Client: How can a minibinder grip a site made largely of prolines, small nonpolar side chains and exposed backbone? The target is the bacterial transcription elongation factor GreA.

Target sequence: MRIPMRKAEKLRIEENEPDYNITQSGLVRMQNELENLKKNVRPRAIEDVRTTLEMGDLSENAGYQEAKARLRRINTRILTLDDRIKKALVIEEGSGKSGKIRLGSTVTISANNKKITYQIVGPQEANPSRGRISHVSPLGSELLGKQAGDRAIVKAGGKEVEYEILEVE

Starting binder: SHRLRRYLRKNYRPKFEEFMLAFAPYHILETPEYKKIFDETFEEFMDKVEEVLEDEEDEEIIEAIKEEYLQKLYKKVGKLMKKHQ

Predicted starting complex, target first:
Amino acid sequence: MRIPMRKAEKLRIEENEPDYNITQSGLVRMQNELENLKKNVRPRAIEDVRTTLEMGDLSENAGYQEAKARLRRINTRILTLDDRIKKALVIEEGSGKSGKIRLGSTVTISANNKKITYQIVGPQEANPSRGRISHVSPLGSELLGKQAGDRAIVKAGGKEVEYEILEVE
Amino acid sequence: SHRLRRYLRKNYRPKFEEFMLAFAPYHILETPEYKKIFDETFEEFMDKVEEVLEDEEDEEIIEAIKEEYLQKLYKKVGKLMKKHQ
């Protein structure tokens, strides 16, 4: 049986569009980064452009060109953060009363006698080193809709890892 | 050292792979661009470990270097994900 083209196409479109879902803490982090970029980082980058400009032949000054490139990247980051903050869709943290894993849930899982705790979040704030995993990743998507006592099987690179779901918050 | 690189591929490459299975969607993970970014970043990780430790195995130091290169991988793949939007 085939999946209808519209469903498969819709799934791809949804995965390719910017995901503005974010936790409240994620929104605060973006706001703090934007403030720091505007108050501290950009002014220093502007001064670095001016300082390197004073060093002579501008067309061959690698320091000047690098300072300009950095300022451009900073300005681009500011514009991106501003857009994402304006369009943010704040997600409710936790699983609610159902105990089933959803976007915003915190999940404790076990594999190979190792426990790890993750919050399921949108891609923009996902960072597994910080305990946040994307709901569209193989692990995150497999966990959605499951509950404590369930198992999740994630396949990658010819390997299969089985996780036991210990707690859902 | 050839022995150290083999150890890193066996014991650390899976850690990088598991990190990405928690971060990026399948349609990114299946691209040739992703595979190139992953392989190059992991190669750089091994090069850095060899530079810092030479012939000494120090798991605490290797773990610190791993965290640095996971962040590099995270940033590069994050950019790739935005390109495919």

Consultant: Such a surface offers nonpolar contact and backbone hydrogen bonds, both sensitive to fit. All structures and binding effects here are computed predictions, with no experimental measurements behind them.

Client: What does glutamate in place of the binder's Gln85 do? That glutamine rests against target Pro18.

Consultant: Predicted binding is about unchanged, so the starting design stays. Glutamate makes no lasting contact, suggesting that the Pro18 contact contributes little.

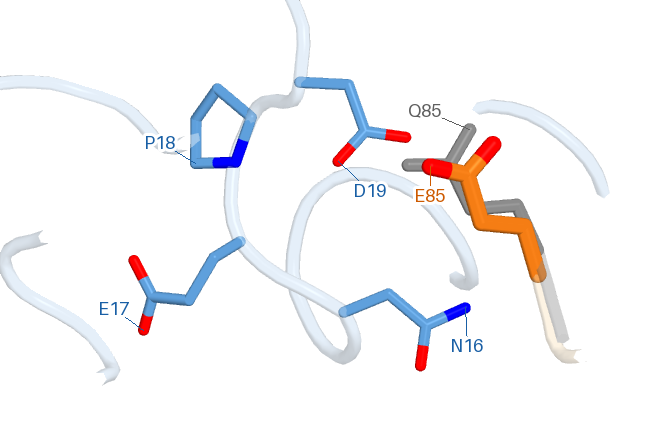
Glutamate in place of Gln85 near target Pro18, with the old side chain gray, the new one orange and target residues blue. Each close-up shows one of several predicted models, with close polar atoms joined by dashes; some don't hold up in repeat predictions, and the text doesn't count them.

Client: And histidine in place of Phe23, which lies against target Ala126 and Pro128?

Consultant: That is predicted to impair binding severely. No reliable binding arrangement emerges. A smaller, more polar ring probably covers this nonpolar patch poorly.

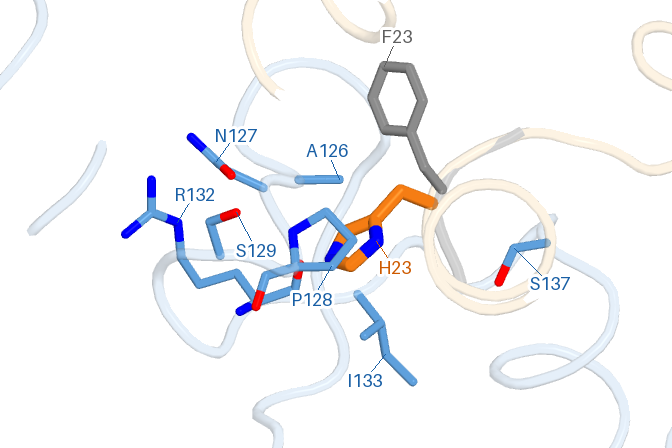
Histidine in place of Phe23, with target Ala126 and Pro128.

Client: Ala22 nestles against target Pro128 and Ile133 and hydrogen-bonds through the backbone with Ser134 and Ser137. What about asparagine in place of Ala22?

Consultant: The predicted effect is negative. The binder sits differently, and asparagine has no stable contact. There seems to be little room for a larger polar group.

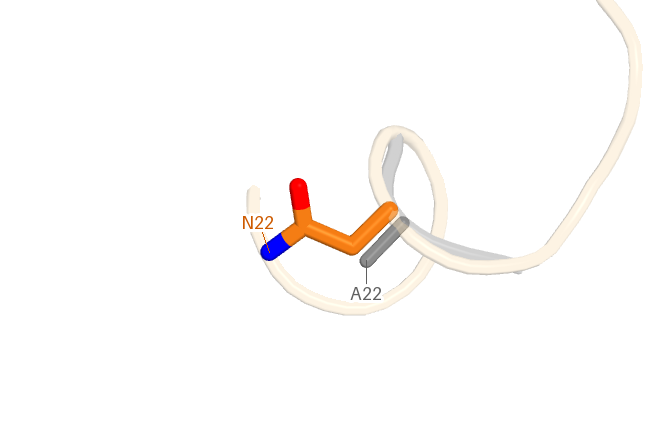
Asparagine in place of Ala22.

Client: Alanine in place of Leu21? The leucine contacts target Pro138, Val154 and Ala156, with backbone hydrogen bonds involving Ser137 and Leu139.

Consultant: This design comes out ahead in the prediction and becomes the running best. Alanine gives up only Val154. The binder's Glu17 and Glu18 now reach target Gly157 and Val161 respectively, and its Gln85 hydrogen-bonds to target Arg84. Less bulk may let the helix settle more comfortably.

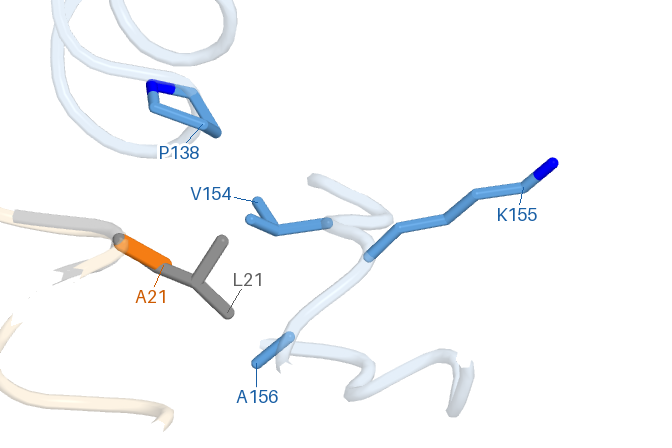
Alanine in place of Leu21, with target Pro138, Val154 and Ala156.

Client: Suppose we put serine in place of Tyr26 and glutamate in place of Lys36. The tyrosine leans on target Pro138, while the lysine has no regular partner.

Consultant: The pair is predicted to improve binding, and both are carried forward. Serine only grazes target Val136 and Pro138, Glu36 stays off the interface, and Gln85 loses its hydrogen bond. These contacts don't explain the gain, and neither mutation can be credited alone.

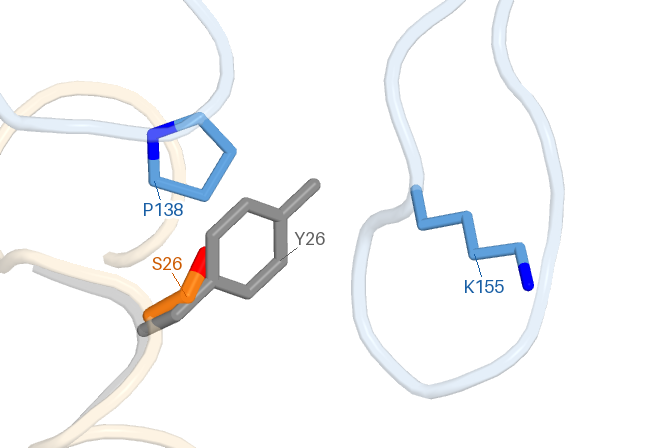
Serine in place of Tyr26, with target Pro138 and Lys155.

Client: What about tryptophan in place of Gln85, which now just brushes target Glu15, Asn16 and Glu17?

Consultant: It brings a large predicted loss, with no dependable placement of the binder. Since glutamate was tolerated earlier, the bulky ring may be the trouble.

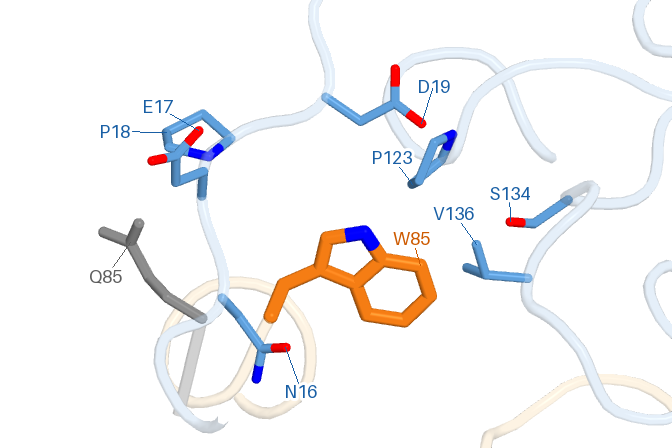
Tryptophan in place of Gln85, with target Asn16, Glu17 and Pro18.

Client: Tyr74 hydrogen-bonds to the backbone of target Ala126 and rests on Asn127. How does glutamine in place of Tyr74 fare?

Consultant: It comes out behind in the prediction. Glutamine keeps both interactions, so the contacts offer no clear reason.

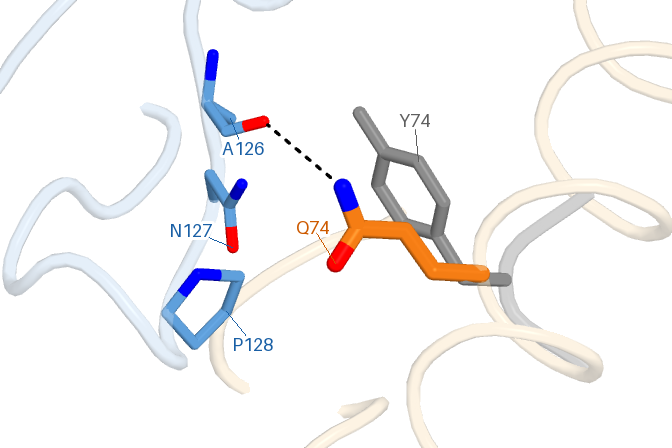
Glutamine in place of Tyr74, with target Ala126 and Asn127.

Client: And tryptophan in place of Phe19, whose ring meets target Pro128 and Ser129?

Consultant: That is predicted to be very harmful. Tryptophan keeps only Pro128, and the binder shifts. Its Tyr74 gains Pro128 but loses the hydrogen bond, while its Glu17 and Ala21 leave target Gly157 and Ala156. The larger ring probably pushes neighboring contacts out of alignment.

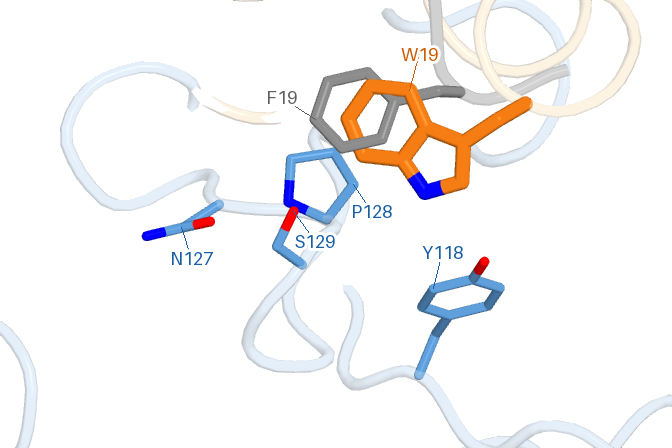
Tryptophan in place of Phe19, with target Pro128 and Ser129.

Client: Consider isoleucine in place of Glu57, a loop residue off the interface, with alanine in place of Tyr74, which still engages target Ala126 and Asn127.

Consultant: The predicted effect is positive, making this the running best. Neither new residue holds onto the target. The binder's Gln71 gains a hydrogen bond to target Asn127, while its Glu18 leaves Val161. Removing the ring might give Gln71 access, but the two mutations' contributions cannot be separated.

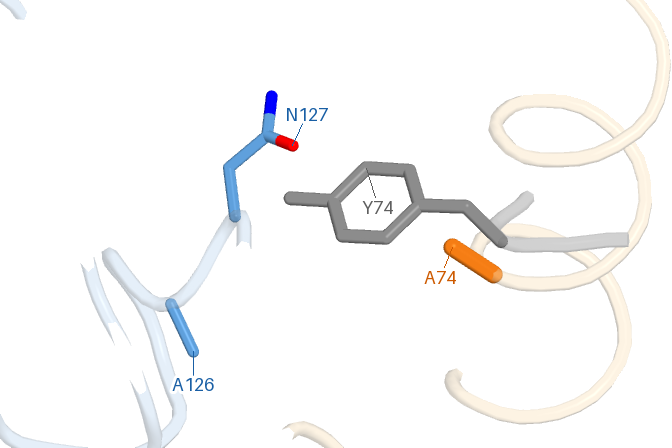
Alanine in place of Tyr74, with target Ala126 and Asn127.

Client: What of glycine in place of Glu54 and lysine in place of Ala74? Neither current residue has a lasting target contact.

Consultant: Together they are predicted to impair binding greatly. The binder shifts, with glycine skimming target Leu53 and lysine finding no partner. Added loop flexibility or the long charged side chain could be responsible.

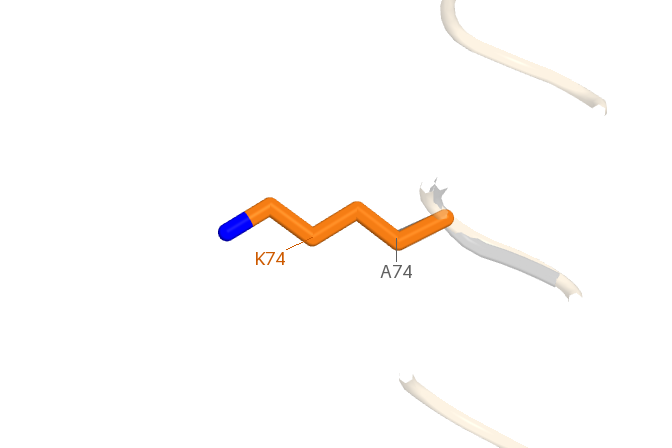
Lysine in place of Ala74.

Client: How about glutamate in place of Lys10 and lysine in place of Arg13, both off the interface in the first helix?

Consultant: The pair is predicted to be harmless, without displacing the running best. Neither replacement engages the target, which probably explains the tolerance.

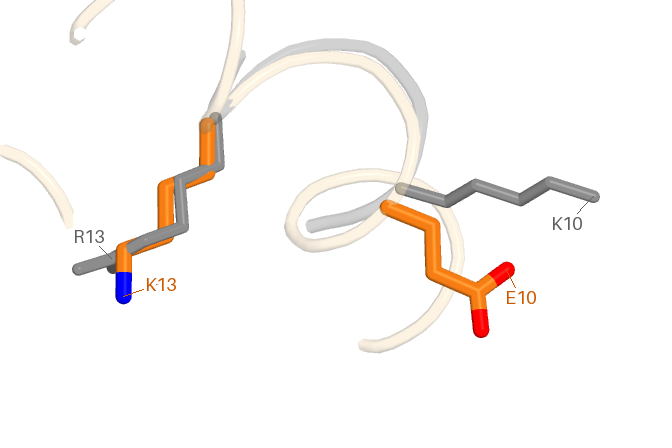
Glutamate in place of Lys10 and lysine in place of Arg13.

Client: And methionine in place of Ala24 with alanine in place of Ser26? Ala24 lightly touches target Ser137 and Pro138, and Ser26 grazes Val136 and Pro138.

Consultant: This design falls far behind in the prediction. The binder's position becomes uncertain. Methionine could crowd the loop against the target, though losing serine's hydroxyl may also matter.

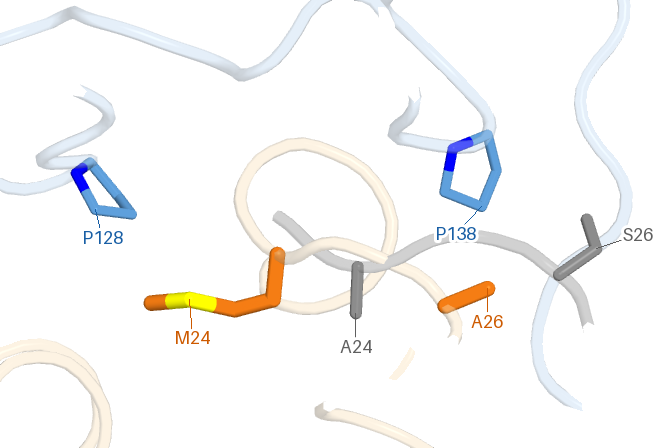
Methionine in place of Ala24 and alanine in place of Ser26, with target Pro128 and Pro138.

Client: What does glutamate in place of Lys10, still without a target partner, do alone?

Consultant: The predicted effect is neutral, and it is not kept. Glutamate stays off the interface, though the binder's Ala21 loses target Ala156. Charge at position 10 seems unimportant.

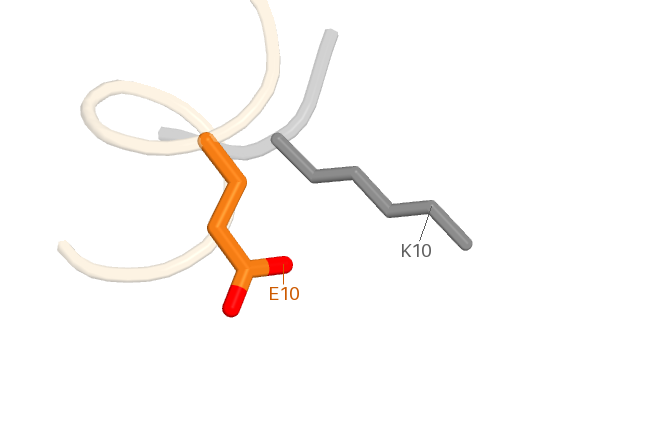
Glutamate in place of Lys10.

Client: Take asparagine in place of Ser26 and phenylalanine in place of Leu70. The serine grazes target Val136 and Pro138, and the leucine grazes Ser129.

Consultant: Predicted binding hardly moves, so the running best stands. Asparagine brushes Pro138, phenylalanine brushes Ser129, and the binder's Gln85 regains target Pro18. Both mutated positions remain marginal, perhaps leaving room for variation.

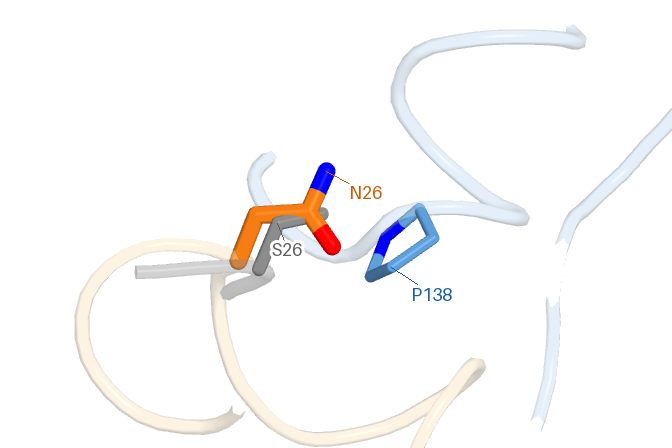
Asparagine in place of Ser26, with target Pro138.

Client: What about glutamate in place of Gln71, which hydrogen-bonds to target Asn127, and histidine in place of Gln85, which just reaches target Asn16?

Consultant: The result is a large predicted loss. Glutamate loses the hydrogen bond, histidine settles against Asn16, and the binder's Ala21 leaves target Pro138. Unlike glutamine, charged glutamate cannot donate a side-chain hydrogen bond, which may matter. Yet a ring at position 85 also fared badly before, so either could be responsible.

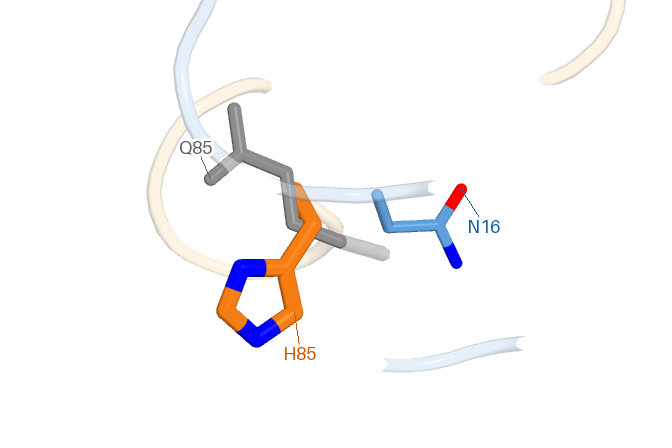
Histidine in place of Gln85, with target Asn16.

Client: And glutamate in place of Ala22 with phenylalanine in place of Leu70? Ala22 contacts target Pro128, Ile133 and Leu139 and keeps its hydrogen bonds with Ser134 and Ser137. Leu70 grazes Ser129.

Consultant: The predicted effect is strongly negative. The binder adopts another arrangement, in which neither residue keeps a target contact. Glutamate is the likelier cause, since asparagine also disrupted this snug position and Phe70 was tolerated in another pairing.

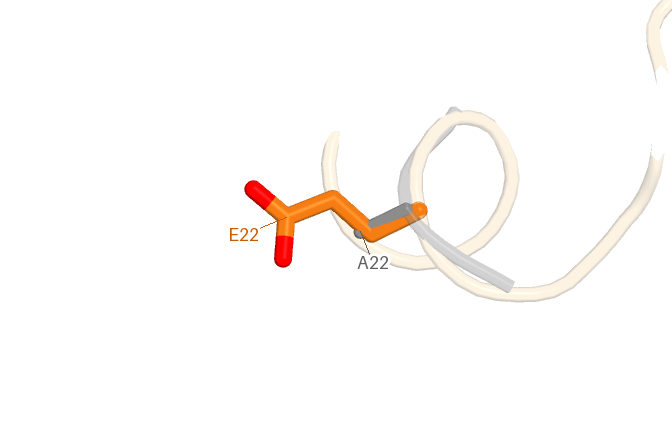
Glutamate in place of Ala22.

Client: Which design is best overall?

Consultant: The one with alanine in place of Leu21, serine in place of Tyr26, glutamate in place of Lys36, isoleucine in place of Glu57 and alanine in place of Tyr74. It comes out far ahead of the start in the prediction, with a confidently modelled interface.

Final binder: SHRLRRYLRKNYRPKFEEFMAAFAPSHILETPEYKEIFDETFEEFMDKVEEVLEDEIDEEIIEAIKEEYLQKLAKKVGKLMKKHQ

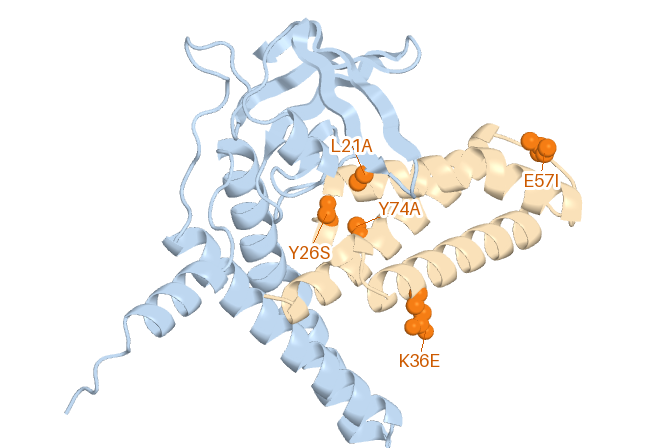
The final complex, with the target pale blue, the binder pale orange and side chains that differ from the start as orange spheres.

Client: So what does this target want from a binder?

Consultant: The predictions favor small side chains flanked by phenylalanines on the binder's first helix. Ala21 and Ala22 sit close enough for backbone hydrogen bonds with target Ser134, Ser137 and Leu139. Phe19 and Phe23 cover target Pro128, with Phe23 also reaching Ala126.

Around this core, the binder's Pro25 and Leu29 make nonpolar contact with target Val136 and Pro138, and its Glu17 rests on Gly157. Its polar Glu67 and Gln71 hydrogen-bond to target Ser129 and Asn127 respectively. Binder positions 26 and 74 can be small, although that evidence comes from paired mutations.

The predictions argue against larger polar or charged residues at binder position 22, histidine at 23, and tryptophan at 19 or 85. Less certainly, they discourage bulk at 24, glutamate at 71, and glycine at 54 paired with lysine at 74. Close fit at the core appears to matter more than extra contacts around it.